Nanobody mutations against a Mycena Y3-like protein

The target is the glycan binding protein Y3-like domain-containing protein from Mycena.

Target sequence: MLSTSLLRLGALAVLIAPTFGQSVTCISSGVTGDCSAFTTTFCSSSISVLWAQIAIGNSISACFATGVENLKCDLTAINTRDNGDTSPPSIPNCESLLSTVAAECPMGGSGVVAGEYTFTADPNSGVCHGPLGD

Starting nanobody, numbered sequentially along the chain: QVQLQESGGGLVQAGGSLRLSCAASGSTGSFYQYGWYRQAPGKQREFVAISVRRFNFYAGSVKGRFTISRDNAKNTVYLQMNSLEPEDTAVYYCNVKLGDRMYWGQGTQVTVSA

Predicted complex (target, then binder):
Amino acid sequence: MLSTSLLRLGALAVLIAPTFGQSVTCISSGVTGDCSAFTTTFCSSSISVLWAQIAIGNSISACFATGVENLKCDLTAINTRDNGDTSPPSIPNCESLLSTVAAECPMGGSGVVAGEYTFTADPNSGVCHGPLGD
Amino acid sequence: QVQLQESGGGLVQAGGSLRLSCAASGSTGSFYQYGWYRQAPGKQREFVAISVRRFNFYAGSVKGRFTISRDNAKNTVYLQMNSLEPEDTAVYYCNVKLGDRMYWGQGTQVTVSA
Repeated sequence: MLSTSLLRLGALAVLIAPTFGQSVTCISSGVTGDCSAFTTTFCSSSISVLWAQIAIGNSISACFATGVENLKCDLTAINTRDNGDTSPPSIPNCESLLSTVAAECPMGGSGVVAGEYTFTADPNSGVCHGPLGD
Repeated sequence: QVQLQESGGGLVQAGGSLRLSCAASGSTGSFYQYGWYRQAPGKQREFVAISVRRFNFYAGSVKGRFTISRDNAKNTVYLQMNSLEPEDTAVYYCNVKLGDRMYWGQGTQVTVSA
């Protein structure tokens, strides 16, 4: 008597993640590092202390020591708006874009919602010196 | 302390090209951020191109036509402007960021005639 049991591996789920005006660009060379631990702190703490106006093209930067020798993370928000708006960046955009950059760009990258602030995460060699890391 | 000198502006016909230069002095280190900005009569100043460490960003109106580049050894930033249009007519300013401060050049006129 033959008993047959067919085990079917589950259905292929097609995931469509809507991306509304977001663009992420990775750097393809340089130091490899994981900056994901610092994205929330940067977006919620480093940016939020600046309730002041941020001129077009001006930036906010922070340096984070990774705990790995000779490895730091440089995170930046740049006012790249095209409408002259100097108000602080969107915290949700900052967190969403930087977590995507950190996950997808091991050598660093940038993220932007078109016409808004641009955010960068960049693993670099060295140590942090002062708040700007340089 | 920090001083910026733009050069390379002038009069050019539509479809032409110009290369702007801006040399920064008065600091012993390299600058991590350079920028080009412009202001046309009766308009707000707008960014044109920004170089931050290894990243370059452009205003939508110039993307694909203008290229920012820099020479860190000379503390100099460049703006290559191709396919110029009359709406590109403006005073062009360079700037650098050192620490939390932005320093500005005096500007160079670019005029694009039809």

Every structure and binding effect described here is a computational prediction, not a measurement.

The first variant carries F55L and G99I. In the binder's CDR2, F55 rests against target I27, G109, S110, T120 and D122, while G99 in CDR3 grazes target L132. Predicted binding is about unchanged, so the starting design remains the incumbent. L55 keeps only target I27 and T120, but I99 settles against L132 and binder R54 adds packing with D122. Losses and gains may offset each other.

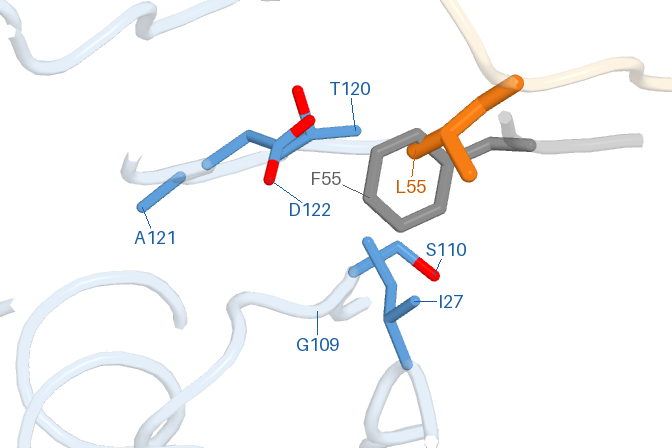
F55L near target I27, T120 and D122, with the old side chain gray, the new one orange and target residues blue. These views use one predicted model apiece and draw its polar contacts as dashes; a bond that most other predictions lack is treated as absent in the text.

Next come R53W and K97R. R53 in CDR2 forms a salt bridge with target D74, close to the positive K72, and K97 in CDR3 hydrogen-bonds to target N58 and the S59 backbone. The pair is predicted to impair binding severely. No reliable pose emerges, but tryptophan cannot form the salt bridge, and arginine may fit the lysine's site poorly.

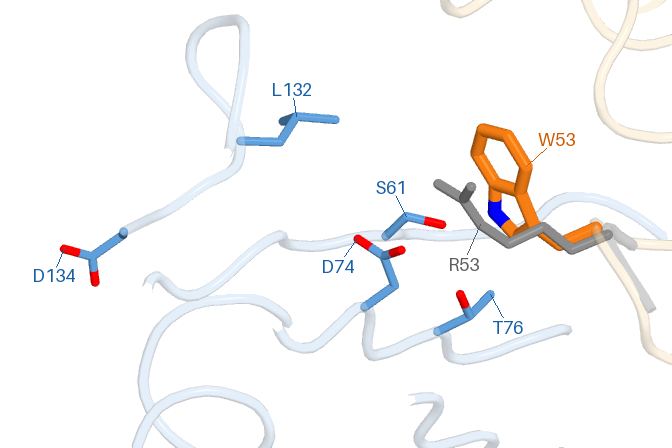
R53W near target D74, T76 and L132.

Y32F and Q33R alter CDR1, where Y32 has no steady target contact and Q33 hydrogen-bonds to target S59 and the G57 backbone. This variant is predicted to impair binding. F32 meets target D134, and R33 keeps the G57 bond but loses S59. Arginine may be too long to reproduce the glutamine's geometry.

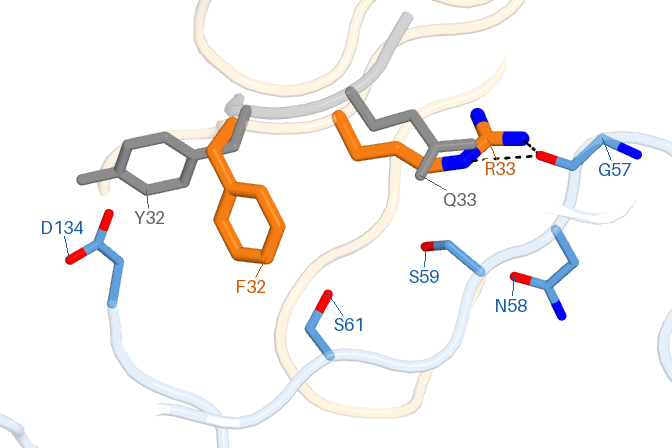
Y32F and Q33R near target G57, S59 and D134.

Y32P and Q33N replace the same unengaged tyrosine and the glutamine bonded to target G57 and S59. A large impairment of binding is predicted. P32 stays out of steady contact, N33 bonds only to target S59, and binder K97 loses target N58. The shorter amide, or proline's constraint on the loop, may disturb this polar network.

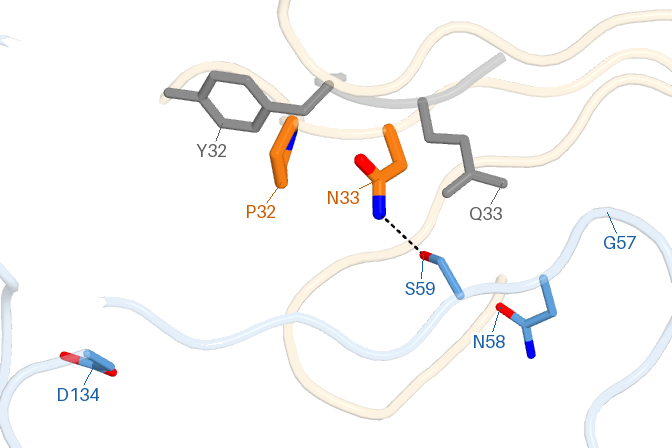
Y32P and Q33N beside target G57, N58 and S59.

I50F and R54Y both fall in CDR2. I50 lies against target G57, while R54 touches target I27, hydrogen-bonds to the S29 and M107 backbones and forms a salt bridge with D122. Together the mutations are predicted to impair binding greatly. The binder cannot be placed with confidence. Tyrosine lacks arginine's charge and spread of hydrogen-bond donors, and phenylalanine may crowd position 50.

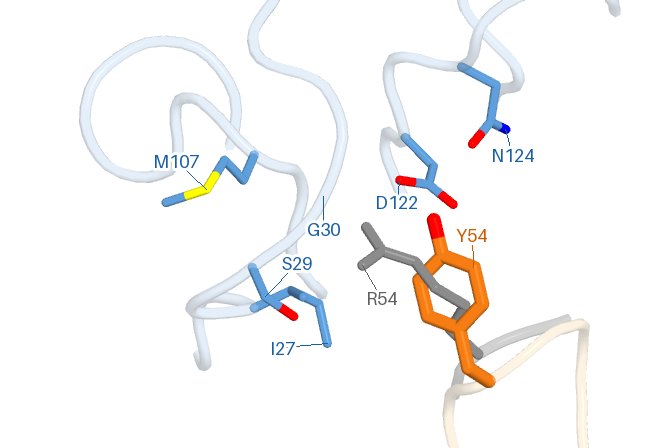
R54Y laid onto the incumbent's pose, near target S29, M107 and D122.

R53I replaces the salt-bridge partner of target D74, and G99F the glycine that skims target L132. The combination is predicted to impair binding. I53 still touches D74, and F99 reaches target D134. Both set hydrophobic groups against carboxylates, probably a poor exchange for a charge pair.

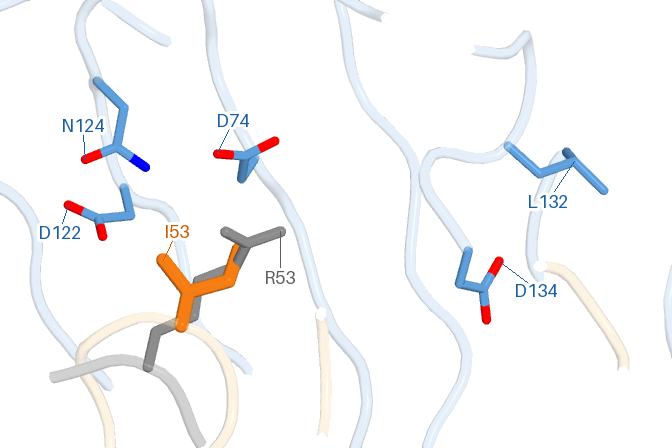
R53I near target D74, D122 and N124.

Y32Q in CDR1 and N56T in CDR2 change residues that have no steady contact with the target. They are predicted to improve binding, and this variant becomes the incumbent. Q32 only brushes target D134, and T56 remains unengaged. Binder K97 gains a further hydrogen bond to target S59, while framework Y37 loses its bond to the target I56 backbone. These contacts do not clearly explain the gain.

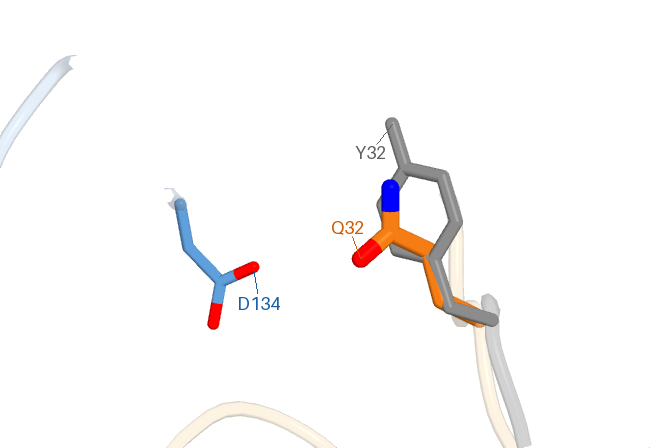
Y32Q beside target D134.

On that background come F57I and K97L. F57 in CDR2 covers target I78, S110, T118 and T120, and K97 bonds to target N58 and S59. Binding is predicted to be heavily impaired, and the complex has no dependable pose. Leucine cannot supply the lysine's side-chain hydrogen bonds, a plausible cause, though the branched isoleucine may contribute.

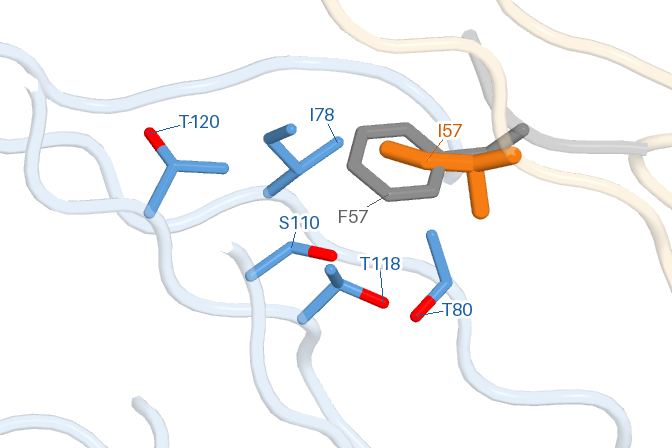
F57I near target I78, T118 and T120.

K97H and D100L change CDR3, where K97 holds target N58 and S59 and D100 lightly touches target L132. The variant is predicted to impair binding sharply. H97 retains a bond to N58 but none to S59, and L100 leans on L132. The added hydrophobic contact apparently cannot make up for the lost bonds or charge.

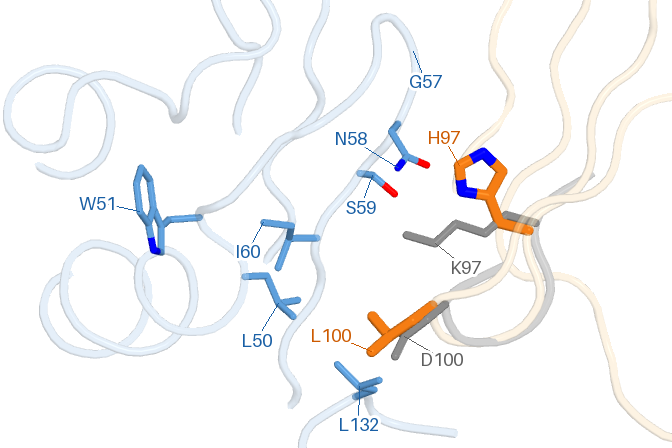
K97H and D100L near target N58, S59 and L132.

F57L trims the side chain lying over target I78, S110, T118 and T120, and D100G removes the one grazing target L132. An improvement in binding is predicted, so both join the incumbent. L57 keeps only I78 and T118, and G100 has no steady contact. Reduced contact does not itself explain the gain; leucine may suffice here while glycine relaxes CDR3.

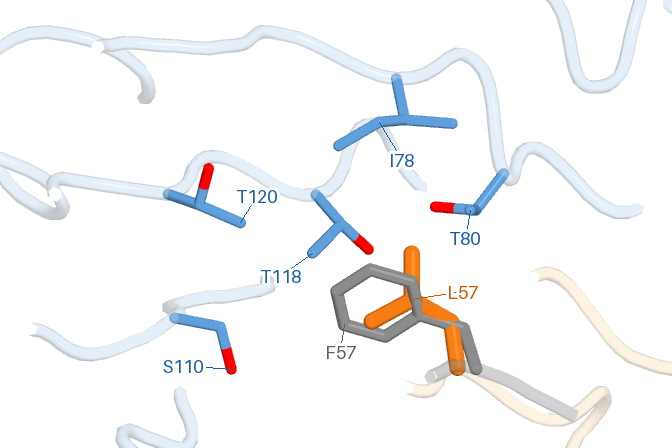
F57L near target I78, S110, T118 and T120.

V52D and L57Y follow. V52 in CDR2 touches target I78, and L57 touches both I78 and T118. These mutations are predicted to impair binding badly, leaving the pose uncertain. Burying a carboxylate beside the hydrophobic I78 is probably costly, and the bulkier tyrosine may add to that.

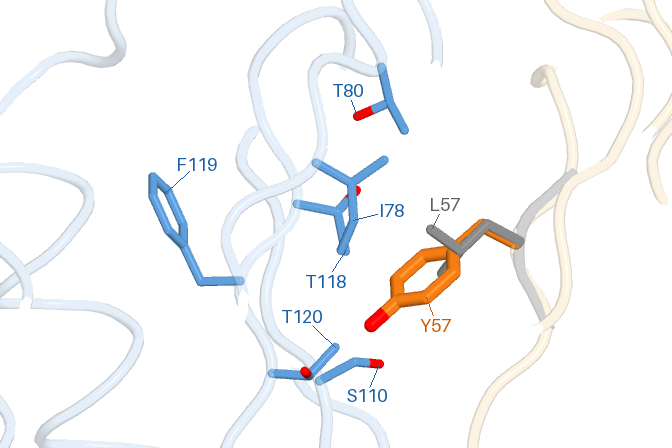
L57Y laid onto the incumbent's pose, near target I78, T80 and T118.

R54V and F55Q replace the neighbors that share target I27 and D122, with R54 also bonding to the S29 and M107 backbones. The predicted result is greatly impaired binding. The nanobody adopts a different pose, with V54 unengaged and Q55 against target F64. This suggests that the original pair helps locate the binder on the target.

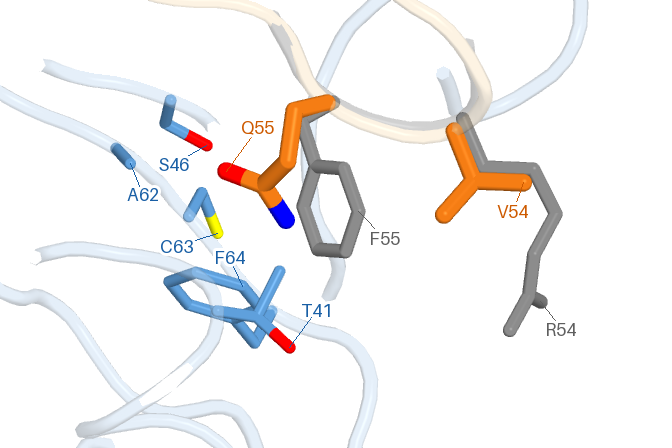
R54V and F55Q near target S46 and F64, with the old binder laid onto the new pose.

L57T changes the leucine on target I78 and T118, and K97R the lysine bonded to target N58 and S59. This variant is predicted to impair binding severely. T57 only skims target T80 and T118, and R97 holds S59 but loses N58. Gains elsewhere, including a salt bridge from binder R53 to target D134, do not rescue it. Both K97R variants fare poorly, hinting that positive charge alone is insufficient.

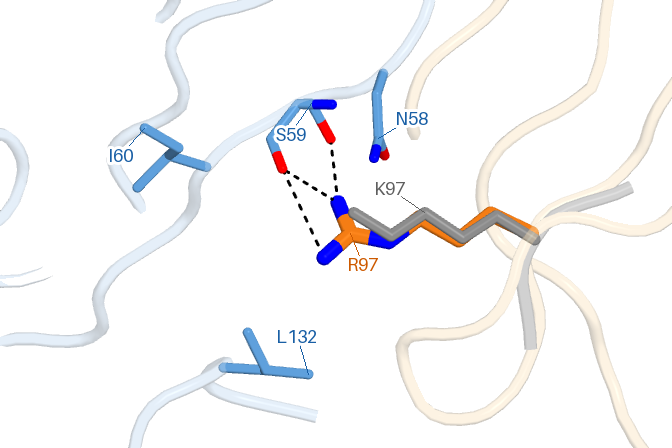
K97R beside target N58, S59 and I60.

R53K and F55A alter the partner of target D74 and the ring spanning target I27, G109, S110, T120 and D122. They are predicted to impair binding by a wide margin. No trustworthy pose is available. Since lysine preserves the charge, losing the ring seems the likelier cause, although the effects are not separated.

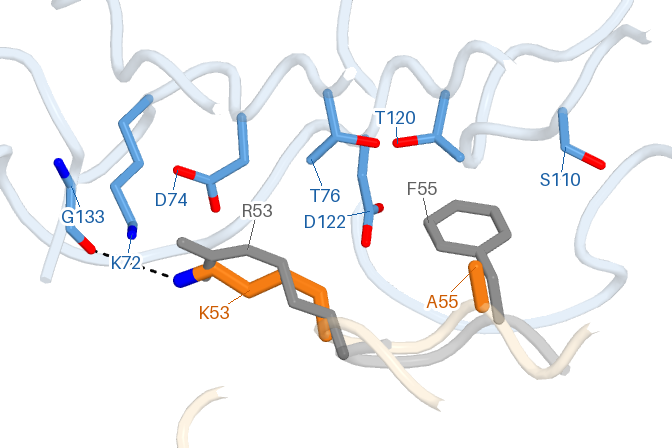
R53K and F55A near target K72, D74, T120 and D122.

F55Y adds a hydroxyl to that same ring, while M102N replaces a CDR3 methionine resting on target N58. The prediction is a large impairment of binding. Y55 keeps the ring's contacts and adds hydrogen bonds to target D122 and the G109 backbone, but N102 merely brushes target I56 and G57. The pose shifts, costing binder Q33 its bond to target G57, Y37 its packing there, and L57 its contact with I78. Either accommodating the hydroxyl or losing the methionine could drive the shift.

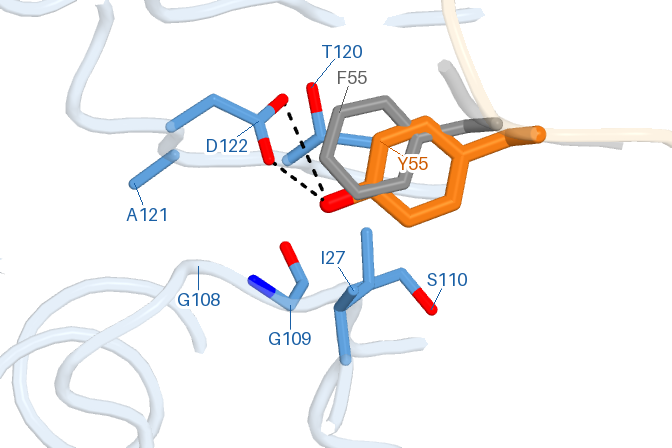
F55Y near target I27, G109 and D122.

T28S changes a CDR1 residue without steady target contact, and V52F enlarges the valine on target I78. The pair is predicted to improve binding and is carried into the incumbent. S28 stays unengaged, while F52 spans target T76 and I78. Wider coverage of this strand plausibly helps, even though binder Q33 loses its bond to target S59, K97 its bond to the S59 backbone, and L57 its contact with I78.

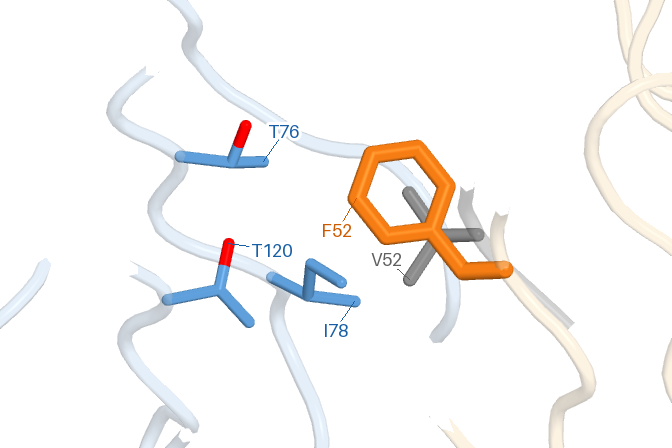
V52F near target T76, I78 and T120.

R54S and F55H replace the arginine engaging target I27, S29, M107 and D122 and the ring over I27, G109, T120 and D122. Binding is predicted to be strongly impaired. The binder sits in a different pose, where S54 has no steady partner and H55 grazes target S45 and S46. As with R54V and F55Q, the design appears to lose its anchor.

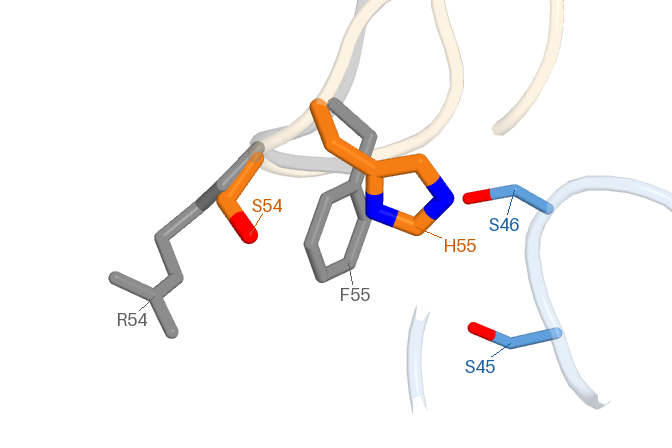
R54S and F55H near target S45 and S46, with the old binder laid onto the new pose.

L57Y and M102N change the leucine now touching target T118 and the methionine against target G57 and N58. This combination is predicted to impair binding greatly. Y57 spreads over target I78, T80, T118 and T120, but N102 scarcely reaches N58. Binder F52 loses target I78, Y37 loses I56, and K97 loses its S59 bond. Tyrosine may displace F52, and asparagine may leave CDR3 poorly supported.

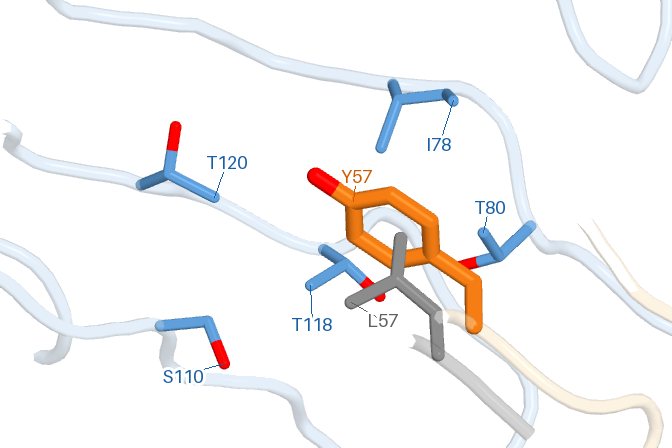
L57Y near target I78, T80, T118 and T120.

The best design carries T28S, Y32Q, V52F, N56T, F57L and D100G. Together these are predicted to improve binding greatly over the start, and the interface is modelled with confidence.

Final sequence: QVQLQESGGGLVQAGGSLRLSCAASGSSGSFQQYGWYRQAPGKQREFVAISFRRFTLYAGSVKGRFTISRDNAKNTVYLQMNSLEPEDTAVYYCNVKLGGRMYWGQGTQVTVSA

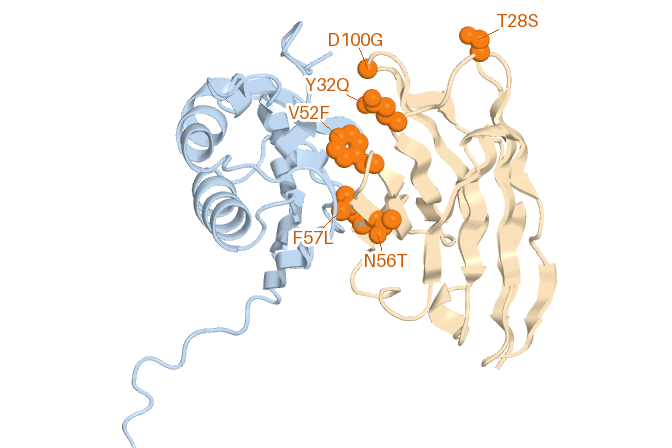
The final complex, with the target pale blue, the binder pale orange and side chains that differ from the start as orange spheres.

Because every variant pairs mutations, preferences at single positions are inferences. The predictions favor a CDR2 anchor of arginine at 54, for target D122 and the S29 and M107 backbones, and phenylalanine at 55, over target I27, G109 and T120. Leucine at 55 is tolerated, at least alongside G99I. They also favor arginine at 53 for target D74, an aromatic ring at 52 over target T76 and I78, and a moderate hydrophobe such as leucine at 57 against target T118.

Along target I56 to S59, the predictions favor hydrogen bonds from binder Q33 and K97, with packing from M102 and framework Y37; framework F47 covers target T80. Binder positions with little contact, namely 28, 32, 56 and 100, offer room for change. The predictions argue against replacing R54 and F55 together, substituting Q33 or K97 even conservatively, placing an acid at 52, or making 57 or 102 more polar. Extra contacts at one position bring no predicted benefit in the variants that also shift the pose.